# Side-chain replacements in a nanobody against a cyanobacterial DUF192 protein

The target is a DUF192 domain-containing protein from Cyanobacteriota.

Target sequence: MQAQIGSRLGHWRLPDYPGILLGLWFGLMGCTASPEQMGQSSPDLSPSTTEPPAVASTPTESDLGQHLPVTATAILADSYHIDLEVAATSQQQAFGLMYRSPLPDDRGMLFPFDPPRPVSFWMKNVPGSLDMIFIYQGEIKAIASNVPPCDTSPCPTYGPERQVVDAVIELRGGRAAELGLQVGDSVTITFLDS

Starting nanobody, numbered sequentially along the chain: QVQLVESGGGLVQAGGSLRLSCAVSGRTSSILSAGWFRQAPGKEREFVATIIWIINMTLYADSVKGRFTISRDTAKNMVFLQMNSLKIEDTALYYCAVSDNFFGRGAQNPKSYDYWGQGTQVTVSS

Predicted structure:
Amino acid sequence: MQAQIGSRLGHWRLPDYPGILLGLWFGLMGCTASPEQMGQSSPDLSPSTTEPPAVASTPTESDLGQHLPVTATAILADSYHIDLEVAATSQQQAFGLMYRSPLPDDRGMLFPFDPPRPVSFWMKNVPGSLDMIFIYQGEIKAIASNVPPCDTSPCPTYGPERQVVDAVIELRGGRAAELGLQVGDSVTITFLDS
Amino acid sequence: QVQLVESGGGLVQAGGSLRLSCAVSGRTSSILSAGWFRQAPGKEREFVATIIWIINMTLYADSVKGRFTISRDTAKNMVFLQMNSLKIEDTALYYCAVSDNFFGRGAQNPKSYDYWGQGTQVTVSS
Repeated sequence: MQAQIGSRLGHWRLPDYPGILLGLWFGLMGCTASPEQMGQSSPDLSPSTTEPPAVASTPTESDLGQHLPVTATAILADSYHIDLEVAATSQQQAFGLMYRSPLPDDRGMLFPFDPPRPVSFWMKNVPGSLDMIFIYQGEIKAIASNVPPCDTSPCPTYGPERQVVDAVIELRGGRAAELGLQVGDSVTITFLDS
Repeated sequence: QVQLVESGGGLVQAGGSLRLSCAVSGRTSSILSAGWFRQAPGKEREFVATIIWIINMTLYADSVKGRFTISRDTAKNMVFLQMNSLKIEDTALYYCAVSDNFFGRGAQNPKSYDYWGQGTQVTVSS
């Protein structure tokens, strides 16, 4: 088992994810920043000040979700690689994939737990179905397949009862079956050097 | 360690109001969320309301939505449940709970909370 444990989480500490995420999230969610009214007074805003590259991002419903750097990969039994956005802080984990559009086929979100612990995951504010892969020491312990969005309160929860995990990977709903993942399979999680 | 003490329960007529309080003491700086749960005799503990301040979110069970309001006073380390328009089926032992680790857990599941009070009884009479 130890040879499979590239996910000891020893260096999973991610770069600062400032409280700005919370501020940005709620500001955007409430449309608290009126688009045009910030231009107030004269549309002559003098933006001679250098601004970050003007990538013309057109906000969509999916832009409300959390987008984290890809700082890990999952290596599956057939040597297939999944890029992982790592939710390392409590705030990042609490938010997870809320309001996030469906993940690409080669993308997931990693939820590391150090120390290992029992977990109960939910689909609150997640707009599309997810697969949840519950891992301990590089072995898949449970899979919740094609879990639907939550439309009740309380939401249903998912996770192995009374078992600890040290990682959960969330993928687009149906993806685990497409990859042939099963309980007992090995998953190596490798954190990328910076 | 974190300690929780509920107060404010009692006997009230249907349609009435009560306000429950939860005093949180100990290592409170790591607390990320608080919730209220209830348990009627012979039933499992069920979710009532949660406040998740690390993502500024409040959630309510469908059965209490519009009647109950959860809030907190950070300076006093207090969590409150305002209960209005009480119904007989609201009769239960009410528990306050908090969590200092919210790593992907569902905040409406009792298993997501590590610290619990001993409960305060609410009895709604006809």

Every structure and binding effect here is predicted by computation, not measured in a lab.

## Mutant 1: T58I/Q108E

The predicted verdict on T58I/Q108E is an improvement over the starting design. The binder's Gln108, in CDR3, rests against the target's Trp122 and Pro154 and hydrogen-bonds to Ser153 and the Cys155 backbone. Glutamate, nearly the same shape, keeps all of this and adds a salt bridge to the target's Lys124. The binder also shifts, ending a like-charge encounter between its Arg105 and the target's Arg117.

Position 58, in CDR2, makes no lasting contact as either residue, so the salt bridge is the likelier explanation, though the replacements are not tested separately. Both carry forward, and this mutant becomes the current lead.

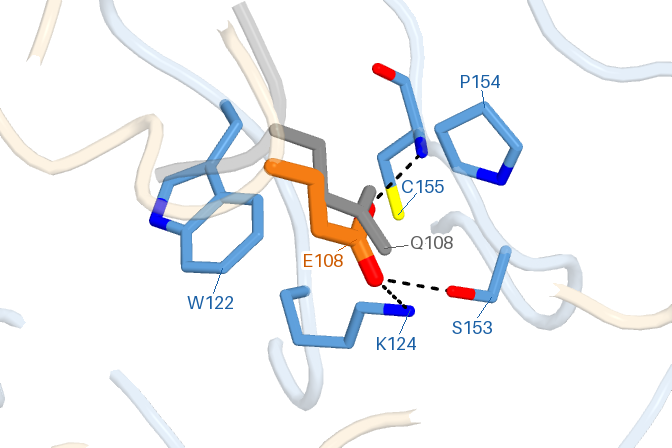
Q108E, with the old side chain in gray, the new one in orange, and target residues Trp122, Lys124, Ser153, Pro154 and Cys155 in blue. Only one of the repeated predictions is pictured each time, with dashes for its possible hydrogen bonds; the text follows the consensus of the predictions, so the two can differ.

## Mutant 2: R105I/G106Y

R105I/G106Y yields a binder predicted to grip much less firmly than the current lead. In the lead, CDR3's Arg105 lies along the target's Gln93, Phe111 and Trp122 and forms a salt bridge with Glu170. Isoleucine keeps some packing but cannot pair with that charge.

The binder's Tyr106 gains contact with the target's Ser120, Phe121, Trp122 and Thr157, but glycine's backbone hydrogen bond to Ser120 is gone from that position. The lost charge or the added bulk could be responsible, and neither replacement is kept.

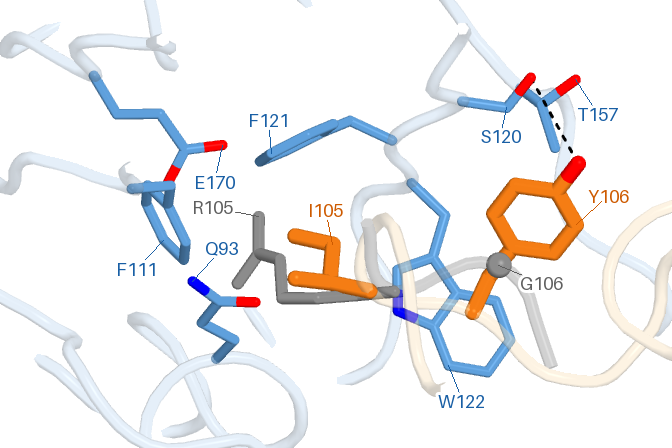
R105I/G106Y, with target residues including Gln93, Ser120, Trp122 and Glu170.

## Mutant 3: I54H/R105Y

Applied to the current lead, I54H/R105Y strongly disfavors predicted binding. No reliable bound arrangement emerges, so only the old contacts can guide us. CDR2's Ile54 sits against Ser90 and Ala94 on a target helix, where a polar histidine ring may fit poorly. Tyrosine at binder position 105 also removes the charge that pairs with the target's Glu170. The lead stays as it is.

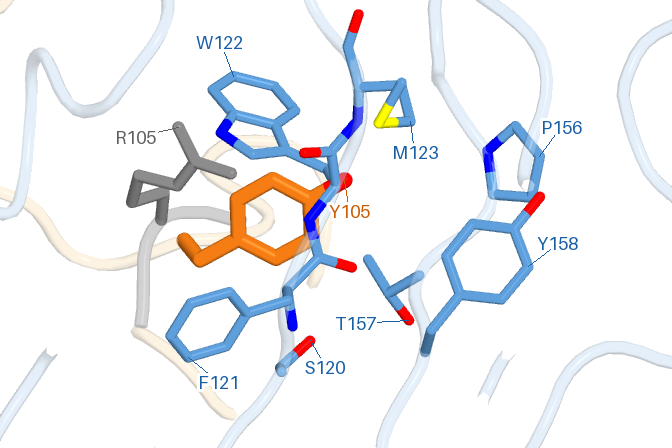
R105Y laid onto the earlier design's pose, near target residues including Ser120, Phe121, Trp122 and Thr157.

## Mutant 4: F103K/G106P

For F103K/G106P, the computed binding call is an improvement on the current lead. CDR3's Phe103 contacts only the target's Arg117. Lysine stretches along Thr89, Gln93 and Phe113 and hydrogen-bonds to the Ala88 backbone, while its own backbone bonds to Arg117. A long nonpolar stem with a hydrogen-bonding tip seems to suit this site.

The binder's Pro106 trades glycine's backbone bond to the target's Ser120 for contact with Ser120, Phe121, Trp122 and Thr157, and may stiffen the loop. As the binder resettles, the backbones of its Phe102 and Gly104 gain bonds to the target's Ser90 and Gln93, although Ile54 leaves Ala94 and Asn109 loses its bond to Thr157. Both replacements carry forward into the new lead.

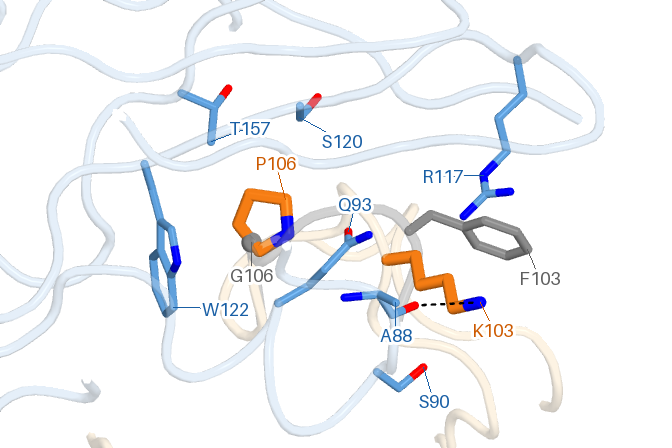
F103K/G106P, with the old binder laid onto the new pose, near target residues including Ala88, Gln93, Arg117, Ser120 and Trp122.

## Mutant 5: I55M/F102K

Under I55M/F102K, predicted affinity falls far below the current lead's, with no dependable model of the complex. In the lead, CDR2's Ile55 nestles against the target's Met38, Ala94 and Phe95, and CDR3's Phe102 also covers Ala94. Methionine is floppier than isoleucine, and lysine brings charge to a nonpolar patch. Either could hurt, and both are dropped.

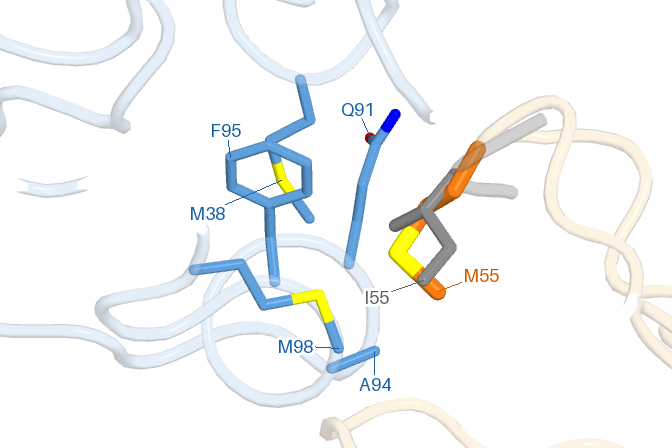
I55M laid onto the earlier design's pose, near target residues including Met38, Ala94 and Phe95.

## Mutant 6: N56D/R105Y

On a quick look at the prediction, N56D/R105Y seems to hurt binding badly. Position 56, in CDR2, has no stable contact before or after. The binder's Arg105 only grazes the target's Ser120 in the current lead, whereas tyrosine lies along Pro118, Val119 and Ser120 and bonds to the Pro118 backbone.

The binder moves, however, and its framework loses ground: Phe47 leaves the target's Pro154, and Asp62 loses Thr152 and a bond to the Ser153 backbone. Those losses may outweigh the local gains. The lead is retained.

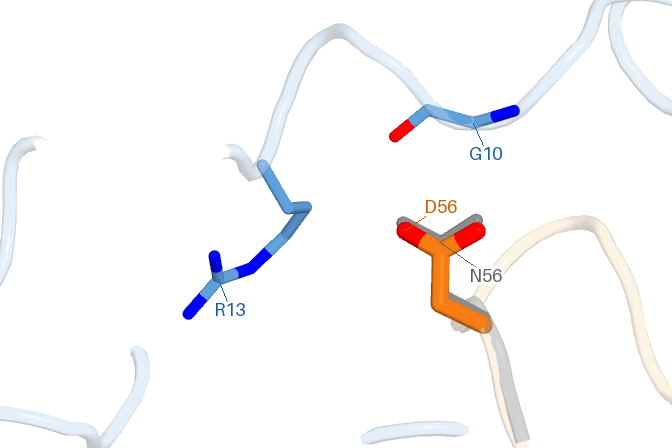
N56D, with the old binder laid onto the new pose, near target Gly10 and Arg13.

## Mutant 7: A107L/N109H

A107L/N109H comes out as a predicted setback against the current lead. CDR3's Ala107 fits against the target's Trp122, but the larger leucine only brushes it and Ala94. The binder's His109 loses asparagine's faint contact with the target's Ser120 and Thr157.

The repositioned binder brings CDR1 to the target's Ser90 and Gln91, while its Ile54 loses those same partners and its Phe47 leaves Pro154. Extra bulk may be dislodging the loop, and neither replacement stays.

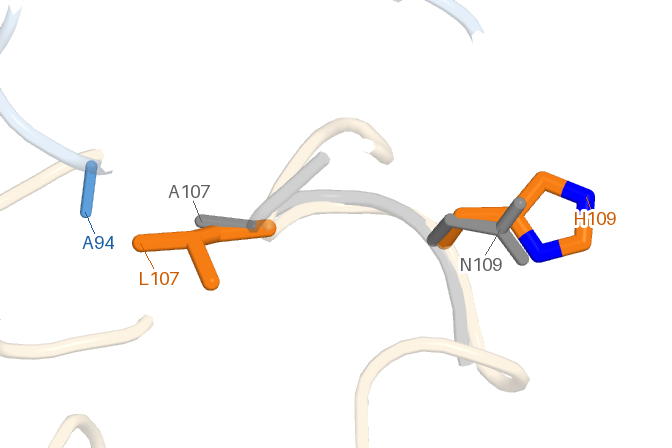
A107L/N109H, with the old binder laid onto the new pose, near target Ala94.

## Mutant 8: N56D/A107P

N56D/A107P gives a binder expected to hold on far more weakly than the current lead. Binder position 56 again makes no lasting contact, and Pro107 touches the target's Trp122 as alanine does. Elsewhere, the binder's Arg105 comes close to the like-charged target Arg117, while Asp62 and Glu108 lose packing against the target's Thr152 and Ser153, respectively.

Consecutive prolines may overconstrain CDR3, but the contacts alone hardly explain so large a drop. The mutant is set aside.

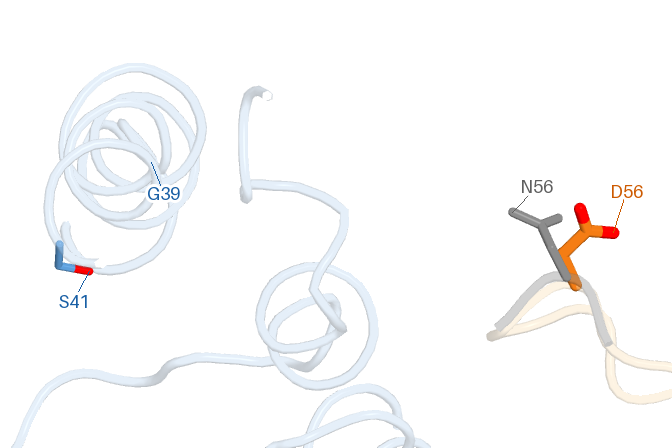
N56D, near target Gly39 and Ser41.

## Mutant 9: I54L/R105Y

Added to the current lead, I54L/R105Y is predicted to work heavily against binding. The binder's Leu54 still touches the target's Ser90 and Gln91 but lacks the backbone bond to Gln91. Tyr105 again bonds to the target's Pro118 backbone, and again the binder's Phe47 and Asp62 lose Pro154 and Thr152. Its Lys103 also lets go of the target's Ala88.

The resemblance to mutant 6 suggests that Tyr105 pulls the binder out of register, although it is never tested alone. The lead is unchanged.

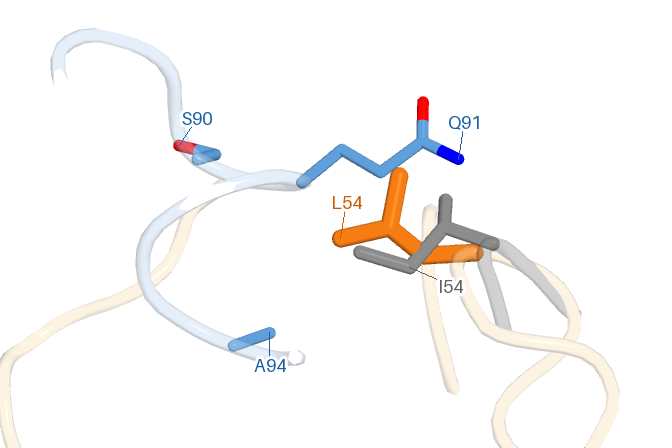
I54L, with the old binder laid onto the new pose, near target Ser90, Gln91 and Ala94.

## Mutant 10: I55L/M57G

The modelled call on I55L/M57G is much weaker binding than the current lead, and the binder cannot be placed reliably. Leucine reshapes the CDR2 side chain that meets the target's Met38, Ala94 and Phe95. Glycine removes the one that covers Met98 and may loosen the loop. Poorer coverage of this hydrophobic patch is a plausible cause, and neither replacement is adopted.

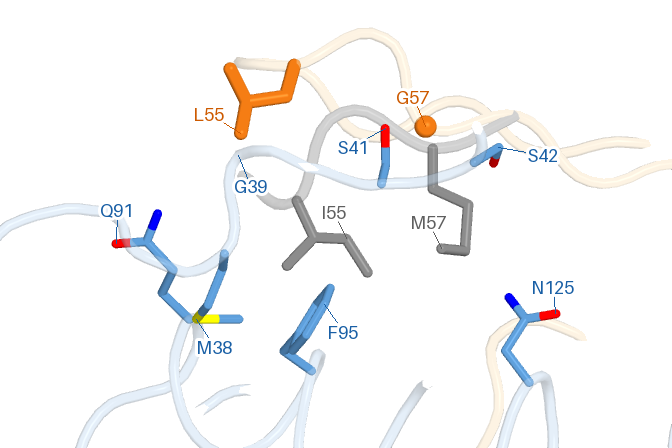
I55L/M57G laid onto the earlier design's pose, near target residues including Met38, Gln91 and Phe95.

## Mutant 11: K103W/P106G

With K103W/P106G, computed affinity moves down from the current lead. The binder's Trp103 contacts the target's Phe26 and Arg117, abandoning lysine's site by Ala88, Thr89, Gln93 and Phe113. Gly106 recovers its backbone bond to the target's Ser120 but gives up proline's packing.

The backbone bonds from the binder's Phe102 and Gly104 to the target's Ser90 and Gln93 also disappear. This largely undoes the gains of mutant 4, so the lead keeps Lys103 and Pro106.

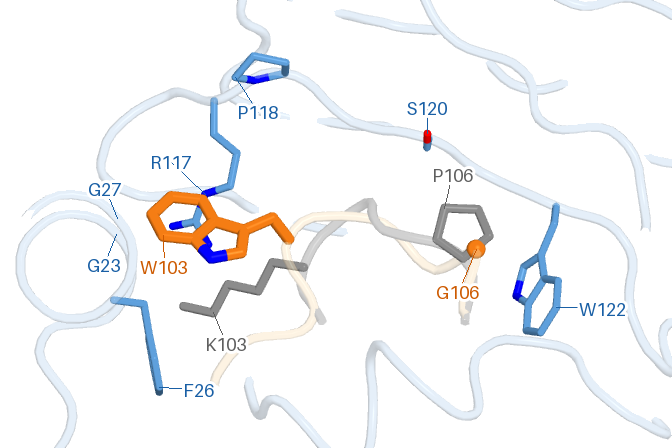
K103W/P106G, with the old binder laid onto the new pose, near target residues including Phe26, Arg117, Ser120 and Trp122.

## Mutant 12: N101I/P106G

At a glance, N101I/P106G looks harmful to predicted binding. CDR3's Ile101 makes firmer contact with the target's Arg117 than asparagine does, but Gly106 only skims the surface around Trp122 that proline covers. The binder's Lys103, though still present, loses the target's Ala88 and Thr89.

Proline may therefore help hold the lysine in place, though Ile101 could also be disturbing it. The current lead stands.

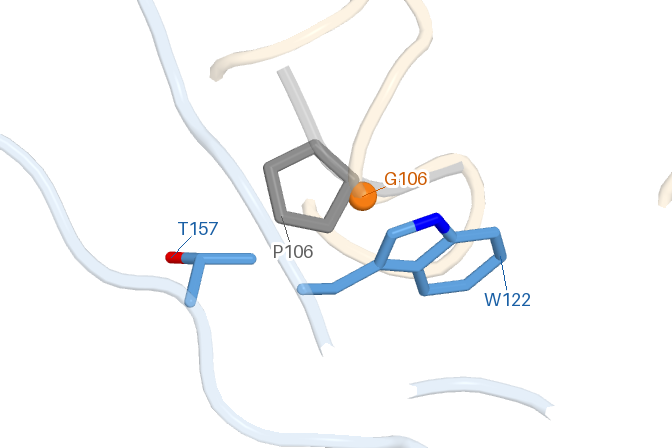
P106G, with the old binder laid onto the new pose, near target Trp122 and Thr157.

## Mutant 13: K103F/E108S

In summary, K103F/E108S is a large predicted setback, with no trustworthy bound structure. Phenylalanine at binder position 103 cannot make lysine's side-chain bond to the target's Ala88. Serine at 108 is short and uncharged, so it cannot replace glutamate's salt bridge to the target's Lys124. CDR3 probably loses anchors on both sides, and the current lead is kept.

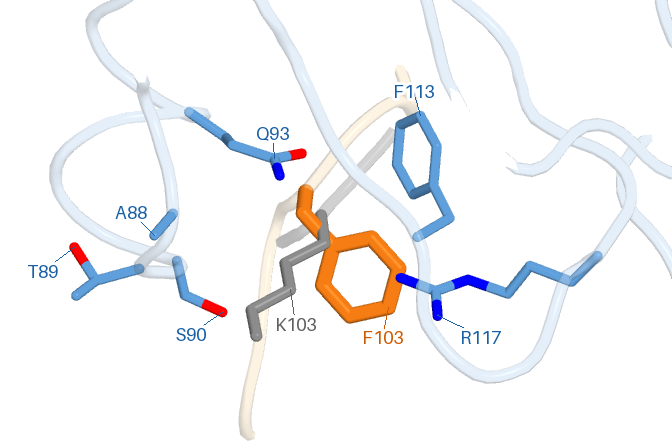
K103F laid onto the earlier design's pose, near target residues including Ala88, Thr89, Gln93 and Phe113.

## Mutant 14: G104E/N109A

G104E/N109A produces a binder whose modelled grip is much looser than the current lead's. The backbone of the binder's Gly104 bonds to the target's Gln93 and Ser120, whereas glutamate merely grazes Ser120. The neighboring Phe102 and Lys103 lose their bonds to the target's Ser90 and Ala88.

Binder position 109 is marginal as either residue, so the likelier cause is that this close backbone approach leaves no room for a side chain at 104. Both replacements are discarded.

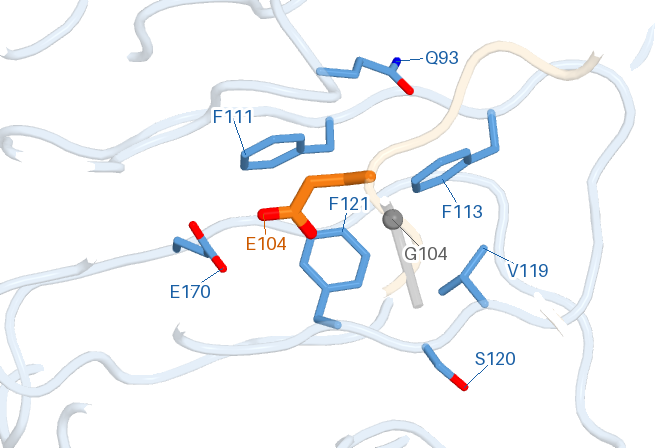
G104E, with target residues including Gln93, Phe113, Val119 and Ser120.

## Mutant 15: L59M/F102H

Applied to the current lead, L59M/F102H is roughly neutral for predicted binding. CDR2's Met59 meets the target's Trp122 and Lys124 just as leucine does. The binder's His102 sits more loosely than phenylalanine, losing the backbone bond to the target's Ser90.

The binder's Met57 gains the target's Phe95 and Tyr99, while its Ala107 leaves Trp122. These changes may offset one another, and the lead is not replaced.

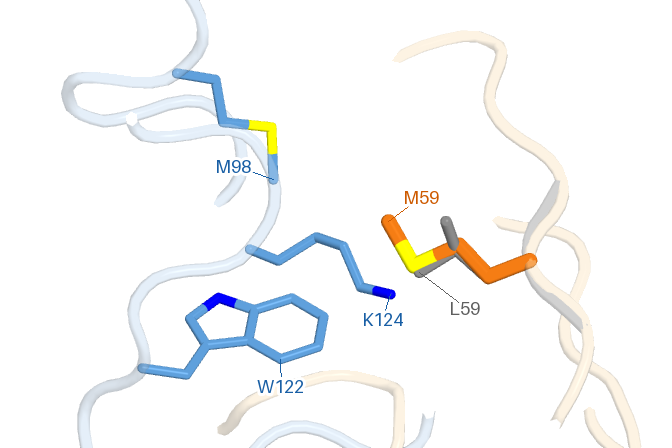
L59M, with the old binder laid onto the new pose, near target Met98, Trp122 and Lys124.

## Mutant 16: L32K/N56D

The predicted call for L32K/N56D is essentially unchanged from the current lead. CDR1's Lys32 sits more closely against the target's Ser90 than leucine does, while the binder's Phe102 loses its bond to that residue. Asp56 still has no stable partner.

N56D is evidently tolerable here, which points toward R105Y and A107P as the trouble in mutants 6 and 8, unless Lys32 is masking a cost. Neither replacement carries forward.

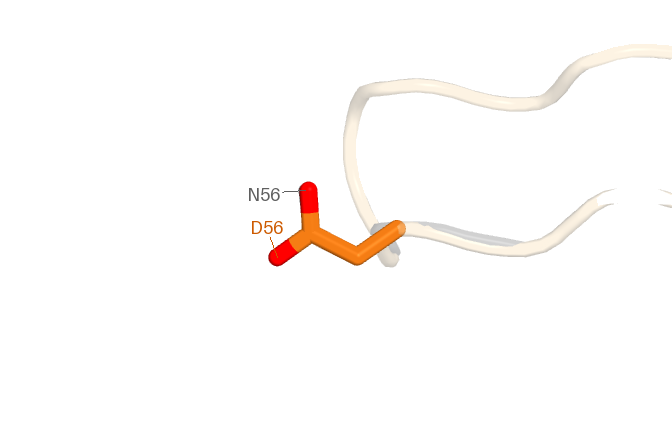
N56D, with the old binder laid onto the new pose and no target residue close enough to draw.

## Mutant 17: N56R/N109D

Under N56R/N109D, expected affinity drops steeply, and no convincing complex is found. In the current lead, the binder's Asn56 has no lasting contact and Asn109 only brushes the target's Ser120 and Thr157, so the contacts do not explain this result. The new charges might disturb the loops, but that is a guess. The lead remains.

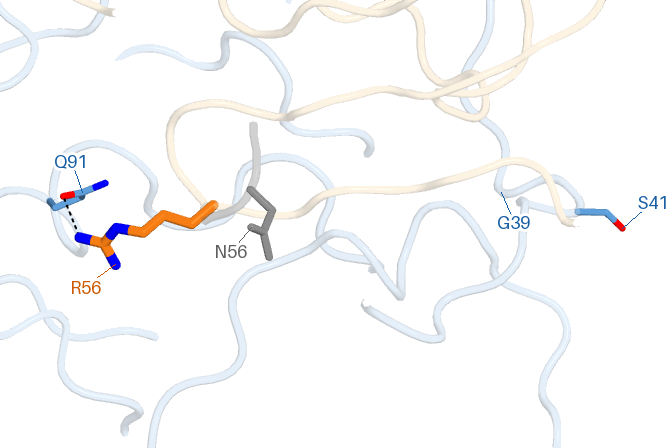
N56R, near target Gly39, Ser41 and Gln91.

## Mutant 18: G104I/R105M

A quick read of the prediction for G104I/R105M suggests severe harm to binding, again without a reliable placement. Isoleucine adds branched bulk where the binder's Gly104 backbone bonds to the target's Gln93 and Ser120, consistent with the crowding inferred in mutant 14. Losing the binder's Arg105 may contribute despite its faint contact. Neither replacement is kept.

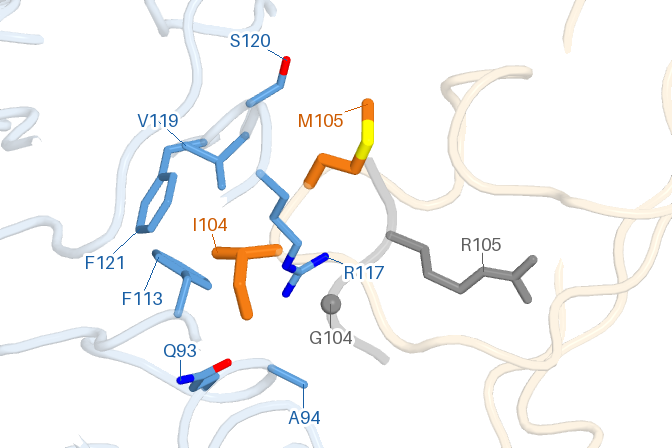
G104I/R105M, with target residues including Gln93, Phe113, Arg117 and Ser120.

## The final design and what this target wants

The best design overall is mutant 4, carrying T58I/F103K/G106P/Q108E. It is predicted to bind far better than the starting nanobody, with a confidently modelled interface.

Final sequence: QVQLVESGGGLVQAGGSLRLSCAVSGRTSSILSAGWFRQAPGKEREFVATIIWIINMILYADSVKGRFTISRDTAKNMVFLQMNSLKIEDTALYYCAVSDNFKGRPAENPKSYDYWGQGTQVTVSS

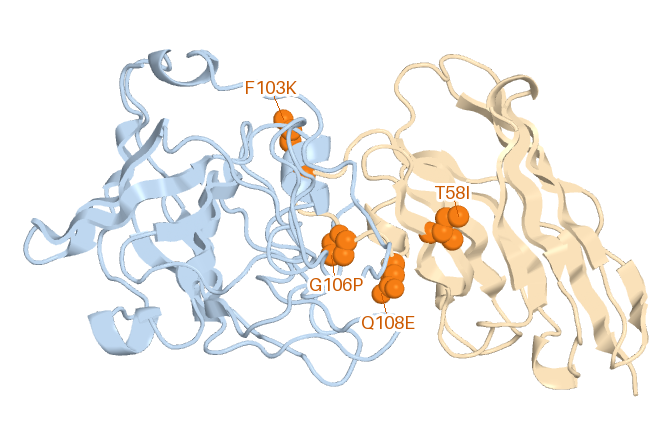
The final complex, with the target in pale blue, the binder in pale orange, and side chains that differ from the start as orange spheres.

Every mutant pairs replacements, so preferences at single positions are inferences. In CDR3, the predictions favor a lysine at 103 that reaches the target's Ala88 backbone, glycine at 104 for a close approach to Gln93 and Ser120, and compact Pro106 and Ala107 against Trp122. Position 108 favors an acidic side chain long enough to pair with the target's Lys124 while bonding to Ser153 and Cys155.

In CDR2, they favor keeping hydrophobic Ile54, Ile55 and Met57 against the target's Ser90 to Met98 stretch, with leucine or methionine at 59 beside Trp122. CDR3's Phe102 helps cover the target's Ala94, and histidine appears tolerable there. The framework's Phe47, Tyr60 and Asp62 hold the target's Thr152 to Pro154 loop and are worth preserving.

The predictions argue against aromatic rings at binder position 103, any added bulk at 104, leucine or proline at 107, and stripping CDR2's hydrophobic cover. Every mutant that replaces Arg105 also fares much worse, even when that residue makes little contact. Above all, they disfavor new local contacts that come at the cost of CDR3's backbone hydrogen bonds or the framework's hold on the target.